Mutating a nanobody against a Cellulomonas polyketide cyclase

The target is a polyketide cyclase from Cellulomonas, possibly one domain of it: MPSHDHHADTPTEVALSPEQTALVDRIVRDHAAAAPPGWLRIVSREECSVSAEADGTGTVQVVVVQTPAGLEQQTFRPSRTLFFENDDLLRELAAESPTQTVVLHLVIDRDGTHEARFTVDVPRVLVGVRDETSSKPVHEYLERNRAELTALLG

The starting binder is a nanobody, numbered sequentially like the target: QVQLVESGGGLVQPGGSLRLSCAASGSITRYDTMGWYRQAPGEQRESVASMSSGGITDYADSVKGRFTISRDNAKNTVALQMNSLKPEDTAVYYCHADYLSGAIPLHYWGQGTQVTVSS

Folding the sequences together gives this model.
Amino acid sequence: MPSHDHHADTPTEVALSPEQTALVDRIVRDHAAAAPPGWLRIVSREECSVSAEADGTGTVQVVVVQTPAGLEQQTFRPSRTLFFENDDLLRELAAESPTQTVVLHLVIDRDGTHEARFTVDVPRVLVGVRDETSSKPVHEYLERNRAELTALLG
Amino acid sequence: QVQLVESGGGLVQPGGSLRLSCAASGSITRYDTMGWYRQAPGEQRESVASMSSGGITDYADSVKGRFTISRDNAKNTVALQMNSLKPEDTAVYYCHADYLSGAIPLHYWGQGTQVTVSS
Repeated sequence: MPSHDHHADTPTEVALSPEQTALVDRIVRDHAAAAPPGWLRIVSREECSVSAEADGTGTVQVVVVQTPAGLEQQTFRPSRTLFFENDDLLRELAAESPTQTVVLHLVIDRDGTHEARFTVDVPRVLVGVRDETSSKPVHEYLERNRAELTALLG
Repeated sequence: QVQLVESGGGLVQPGGSLRLSCAASGSITRYDTMGWYRQAPGEQRESVASMSSGGITDYADSVKGRFTISRDNAKNTVALQMNSLKPEDTAVYYCHADYLSGAIPLHYWGQGTQVTVSS
């Protein structure tokens, strides 16, 4: 029964070519270069669809920063150039996917490490869904991860 | 669902003119910014022109004085008048629109229309 298989709900990861992997590395560096002073972690959910019914990208991005008052979460808004770099890759991957969609989960740490996971998944933010399956885990990131982030400060 | 549909592309000789048009369908009544991007083979997509709902424009340096963007907010349309066309303007031109949905930026693209400037 599908309801008993937790892996049936796990979106398929998208394989990247060497050229696409190099673009991810550049995108990560450009995010880090655009981050505000004191930043610790950038977190994104980005959704792209190139289907006939929807052709667009929805983006939820935050950055956790250390300030004199403690840890703070801010909206992260990429420059036009950074958006264009990232969106070109997402559109290419979406066009290659069986559903003409892709979702990127991106976490970038200040030490230069990152996690970038591209999956074949349904767009939720792009079509107005604002819940646990879409924007809330990103918008509430600091609230949900404060202990881990505080430990990183030492 | 939002769809952006471009029209007006084609083949034109250097020095000629074309007018691109884009209509947005769907439930969004007013986009924050609408505009045009282009991409030539083997090149990165670049911004050409954009206009906010309040009428603020931005143009790439390479097209200033030759291209004019216009917008009809009531019809959700944006147009690009392209004059004095050059071979380097050859590209697929994409309509773009953005909208803040509950402070979340959403970006929409058309499928593109080919502009070819050649003798």

All structures and binding outcomes described here are computational predictions, and none comes from an assay.

The first mutant combines S52->T in the binder's CDR2 with L100->E and I104->L in CDR3, and is predicted to bind much less tightly than its parent, the starting design. In the parent, I104 packs against target V60, V125, R130 and H139, L100 grazes target R77, and S52 makes no steady contact. The mutant has no reliable docked structure, so the loss cannot be traced to one mutation. The parent is kept.

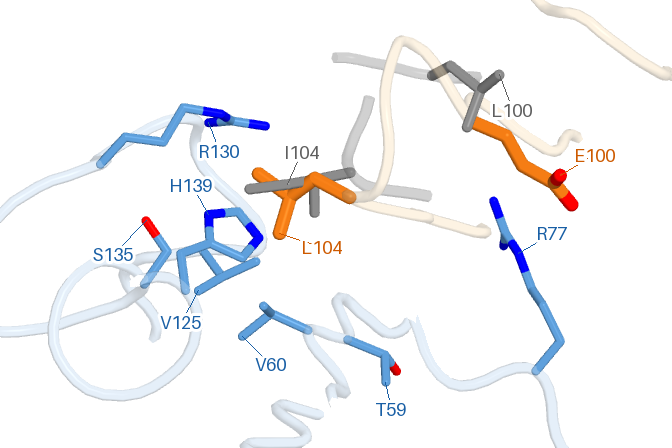
I104->L and L100->E near target V60, R77, V125 and R130, with old side chains gray, new ones orange and target residues blue. Dashes in these pictures mark polar contacts in a single prediction; the description keeps to bonds found in a majority of the models.

Computed against the same parent, H107->T in CDR3 is strongly negative for binding. H107 forms a backbone hydrogen bond with T57, in a target strand, and lays its ring against F83, in a target helix. The mutant cannot be placed with confidence. Threonine is short and branches close to the backbone, so it may reach F83 poorly.

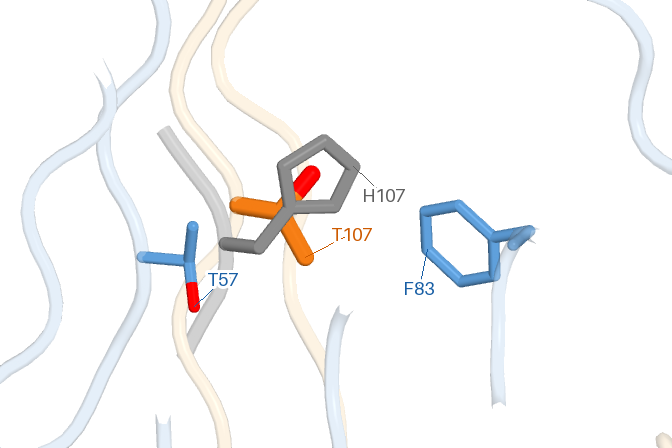
H107->T with target T57 and F83.

What R30->I in CDR1 and I104->L together do to predicted binding is reduce it sharply. Binder R30 has no steady target contact, and again no dependable complex emerges. Both mutants containing L104 have fared badly, which may mean that this parent relies on the packing of isoleucine, but neither tests that mutation alone.

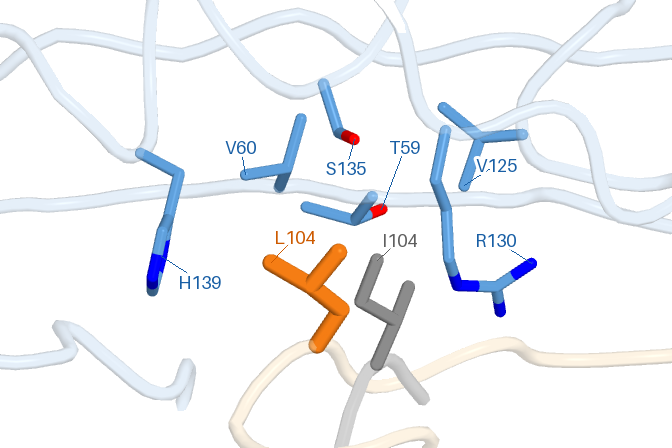
I104->L with target V60, V125, R130 and H139.

Judged by the model, Y108->N in CDR3 is a large loss for binding. The tyrosine packs against L126, in a target loop, and without it the binder finds no convincing position. A small polar amide is probably a poor substitute for an aromatic ring beside a leucine. The starting design remains the parent.

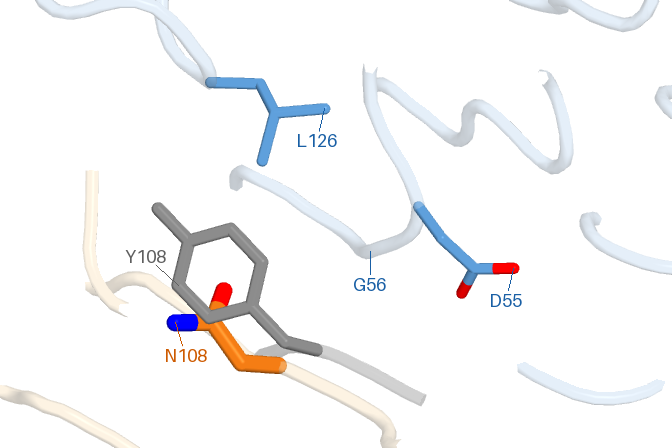
Y108->N with target D55, G56 and L126.

D98->L, near the base of CDR3, is expected to leave the binder holding the target more tightly. Neither side chain touches the target steadily, so contacts do not explain the gain. Replacing a charge with a hydrophobic group may help the loop settle into its binding shape. This mutant becomes the parent.

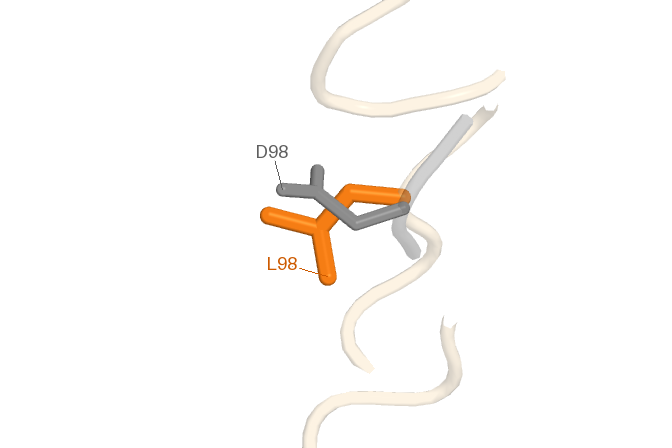
D98->L, with no target residue close enough to be drawn.

For P105->T with H107->N, both in CDR3, the computed outcome is positive for binding. Position 105 keeps its backbone hydrogen bond to target T59, and N107 still meets target T57 and F83. The differences lie elsewhere. Binder L100 now packs on target R77, the backbone of G102 hydrogen bonds to that arginine, and A103 forms a backbone bond with target Q61. Meanwhile, binder R45 loses salt bridges to target D87 and D88, and S101 loses a hydrogen bond to target R130.

Removing the rigid proline may let CDR3 lie more fully along the target strand, although the two mutations are not separated here. Both are carried forward.

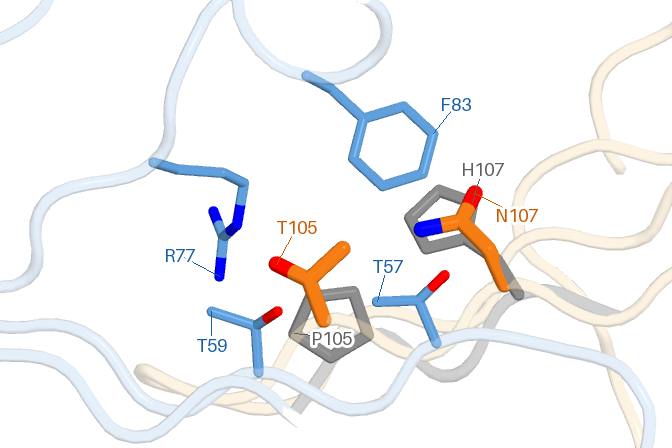
H107->N and P105->T with target T57, T59, R77 and F83.

The mutant with T33->Q in CDR1 and G102->L and Y108->N in CDR3 reduces predicted binding. Position 33 stays clear of the target, and L102 preserves the backbone bond to target R77, though binder L100 stops packing there. In this parent, Y108 both packs on target L126 and hydrogen bonds to its backbone, whereas N108 only brushes the area. Given the earlier single mutant, this is the likeliest cause. The parent stands.

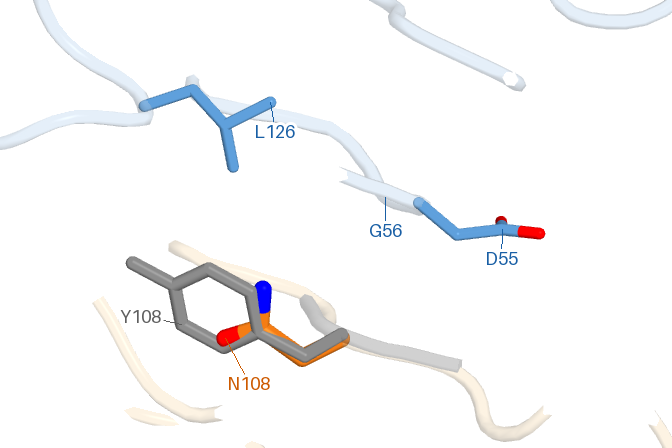
Y108->N with target D55, G56 and L126.

As modelled, I104->Y with L106->Y makes little difference to binding. Y104 keeps the packing on target V60, V125 and R130, extends it to S135 and H139, and hydrogen bonds to S135. Y106 adds target G58 and L126 to its contact with V125. However, binder Y108 loses its hydrogen bond to target L126, which may offset the added surface. Neither mutation is kept.

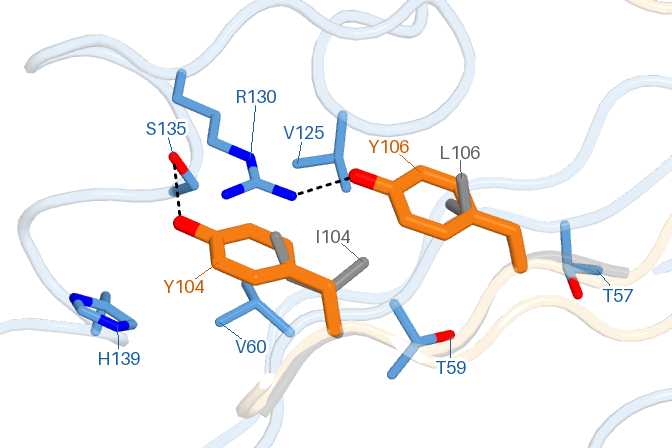
I104->Y and L106->Y with target V60, V125, R130, S135 and H139.

S50->A in CDR2, with A103->S and Y108->T in CDR3, leaves a binder predicted to hold less tightly. Position 50 has no steady contact before or after. S103 retains the backbone bond to target Q61 and adds packing and a hydrogen bond with target T75. T108, though, loses target L126 and only skims D55 and G56, a loss that probably outweighs the new contact. The mutant is set aside.

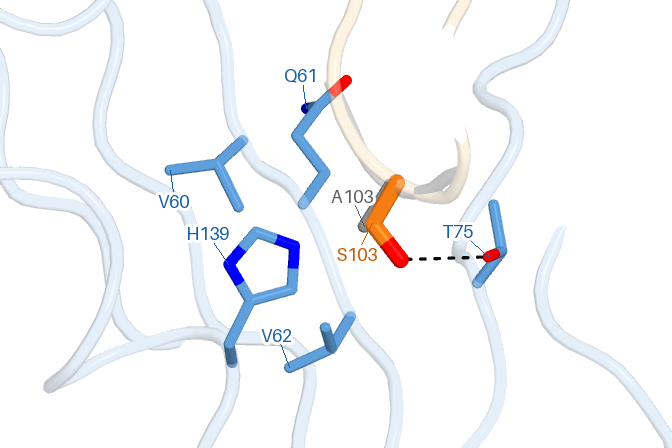
A103->S with target Q61, V62 and T75.

Compared with the parent, S101->E with A103->Q in CDR3 computes as roughly flat for binding. S101 only grazes target R77, while E101 forms a salt bridge with target R130. Q103 packs on target V62, T75 and H139 and hydrogen bonds to H139, but gives up the backbone bond to Q61. Side-chain gains may simply balance the lost strand pairing, and the parent is retained.

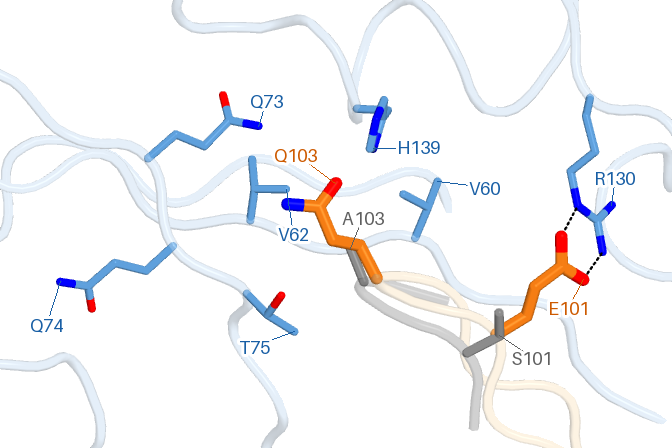
A103->Q and S101->E with target V62, T75, R130 and H139.

What L100->E, I104->L and N107->H together do to predicted binding is improve it. E100 still packs on target R77 and adds a salt bridge, a natural pairing of acid and arginine. L104 touches target V60, V125 and R130 more lightly than isoleucine does. H107 keeps the contacts with target T57 and F83, and binder R45 regains its salt bridge to target D87.

All three mutations enter the new parent. Two of them also appear in the very first mutant, so the effect of a mutation evidently can depend on the sequence around it.

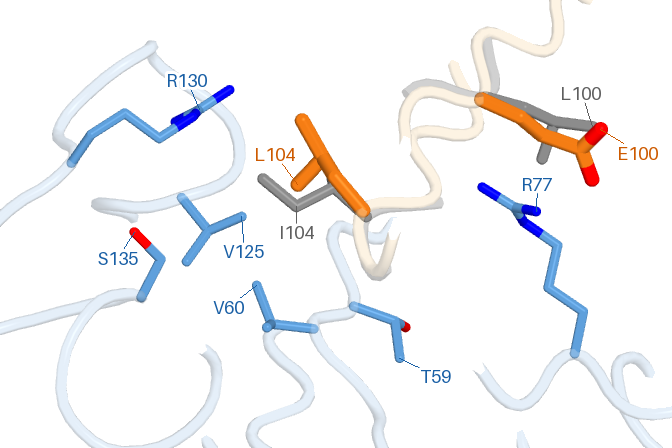
I104->L and L100->E with target V60, R77, V125 and R130.

In the model, T105->E with Y108->H amounts to a loss for binding. E105 keeps the backbone bond to target T59 and forms salt bridges with target R77 and R80, while binder Q44 gains a hydrogen bond to target E85. Against this, H108 loses the packing and hydrogen bond at target L126, and binder E100 no longer packs on R77. The new charge pairs apparently cannot make up for these losses, and the parent is unchanged.

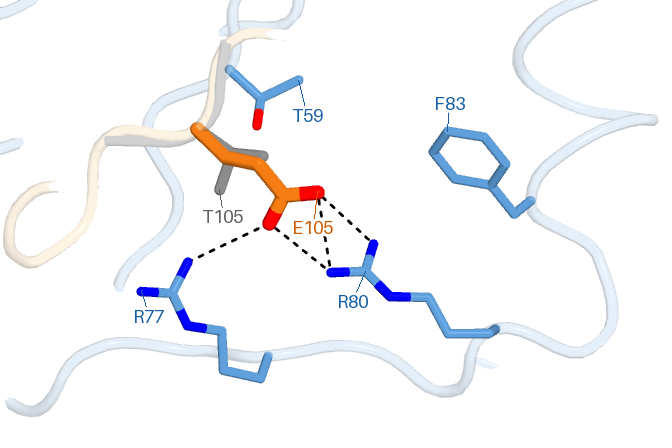
T105->E with target T59, R77 and R80.

L104->Q alone is predicted to loosen the binder's hold. Glutamine makes much the same light contacts as leucine, also brushing target H139, and binder L106 gains packing on target G58. The contacts therefore say little about the decline. A plausible reason is that a polar amide is poorly suited to lying beside target V60 and V125. Leucine stays.

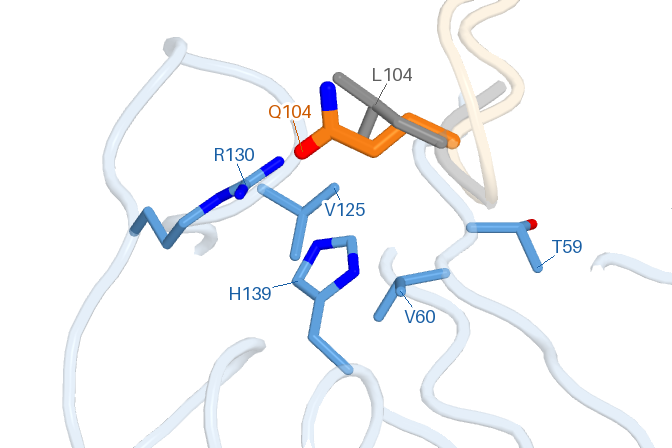
L104->Q with target V60, V125, R130 and H139.

The computed outcome for G102->M, T105->L and H107->K is strongly negative for binding. All three positions keep their backbone hydrogen bonds, to target R77, T59 and T57 respectively. K107 still packs on target F83 and even adds a salt bridge to D87. These contacts do not account for so large a drop, and no single mutation can be blamed. None is carried forward.

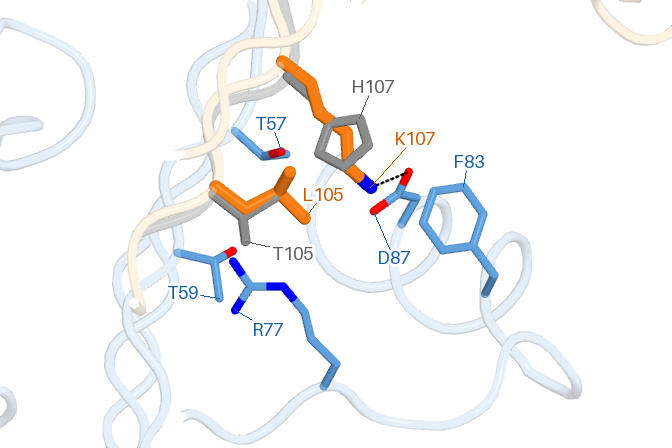
H107->K and T105->L with target T57, T59, R77, F83 and D87.

On its own, H107->N reduces predicted binding. Asparagine retains the contacts with target T57 and F83, but binder E100 loses its packing on target R77. The histidine ring may sit better against the phenylalanine and so steady the loop, and it is kept. This result suggests that restoring histidine contributed to the current parent's gain. It also hints that P105->T drove the earlier gain it shared with H107->N, though in a different background.

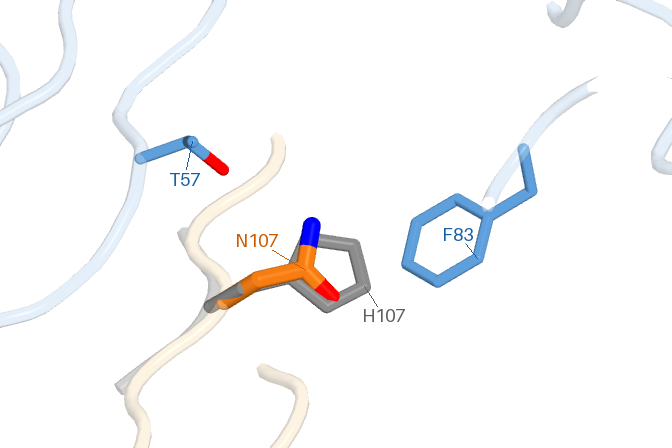
H107->N with target T57 and F83.

By the model's reckoning, L104->F is close to neutral for binding. Where leucine makes only light contact, phenylalanine packs on target V60, V125, R130, S135 and H139. Binder L106 gains packing on target G58, while R45 loses its salt bridge to target D87. The site seems to have room for a ring without rewarding it, and the parent stands.

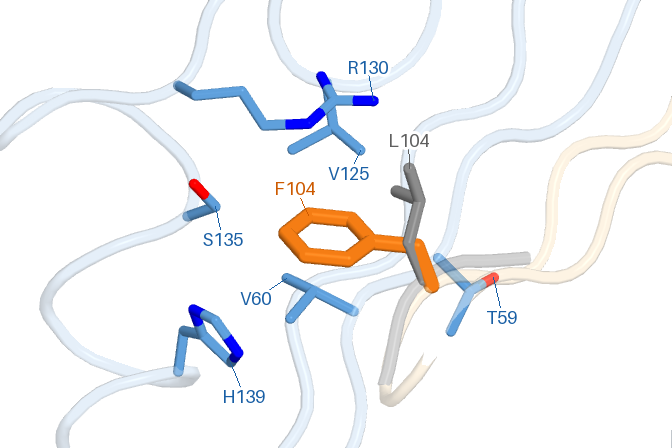
L104->F with target V60, V125, R130, S135 and H139.

L104->I is expected to leave the binder holding about as tightly as before. Isoleucine restores firmer packing on target V60, V125 and R130, with no clear benefit. The two isomers appear interchangeable in this parent, so I104->L probably contributed little when it was adopted. Leucine is retained.

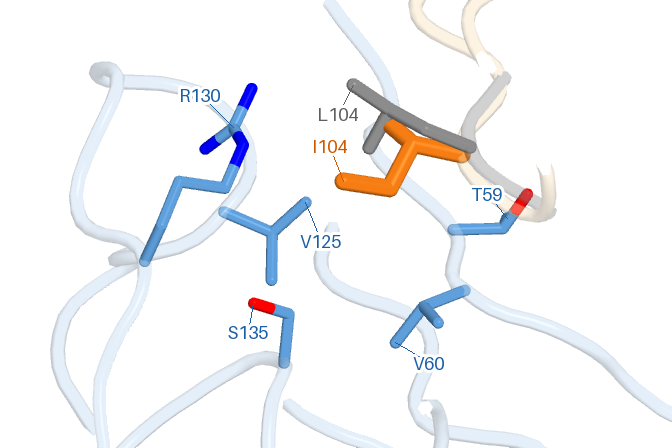
L104->I with target V60, V125 and R130.

Computed against the parent, L106->M with Y108->V is negative for binding. M106 packs on target V125 and L126, which leucine only grazes. V108 loses both the packing and the hydrogen bond at target L126, and binder R45 loses its salt bridge to target D87. The mutations are not separated, but the result matches every other replacement of Y108, and the parent is kept.

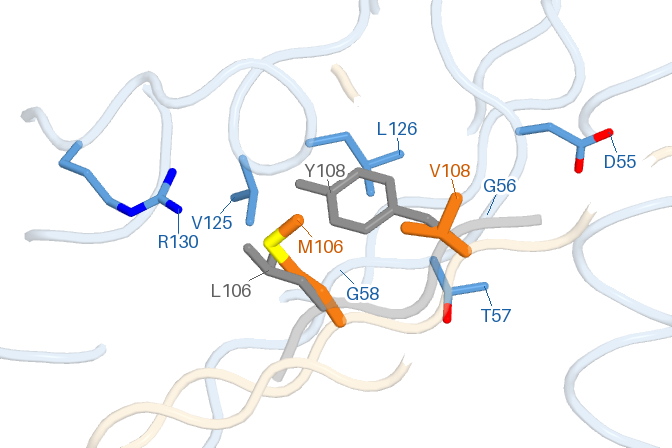
L106->M and Y108->V with target D55, G56, V125 and L126.

The best design overall carries D98->L, L100->E, I104->L and P105->T, with histidine restored at position 107. It has a confidently modelled interface and is predicted to bind far better than the starting design.

Its sequence is: QVQLVESGGGLVQPGGSLRLSCAASGSITRYDTMGWYRQAPGEQRESVASMSSGGITDYADSVKGRFTISRDNAKNTVALQMNSLKPEDTAVYYCHALYESGALTLHYWGQGTQVTVSS

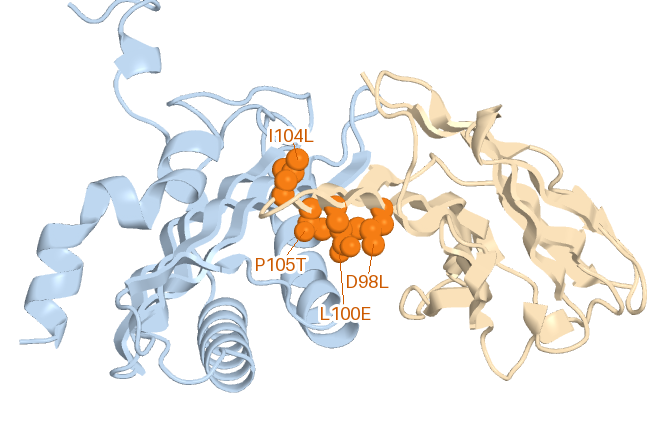
The whole final complex, with the target pale blue, the binder pale orange and side chains that differ from the start as orange spheres.

The predictions favor a binder whose CDR3 runs along the target strand, with backbone hydrogen bonds from A103, T105, H107 and the adjoining framework residue W109 to target Q61, T59, T57 and D55. They favor tyrosine at 108, for packing and hydrogen bonding at target L126, and histidine at 107, against target F83. Position 104 suits a hydrophobic side chain, with leucine, isoleucine and phenylalanine about equal in the improved binder. Leucine is preferred to aspartate at 98, despite making no steady contact.

Threonine at 105 and a glutamate at 100 facing target R77 belong to the favored combination, though neither is tested alone. Around them, the backbone of binder G102 bonds to target R77, and binder Q1, Y37 and R45 meet target V127, F84 and D87 respectively.

The predictions argue against replacing Y108, placing glutamine at 104, or shortening H107 to threonine or, in the final background, asparagine. They also caution against judging a mutant by its new contacts, since added salt bridges and broader packing often leave computed binding unchanged or weaker.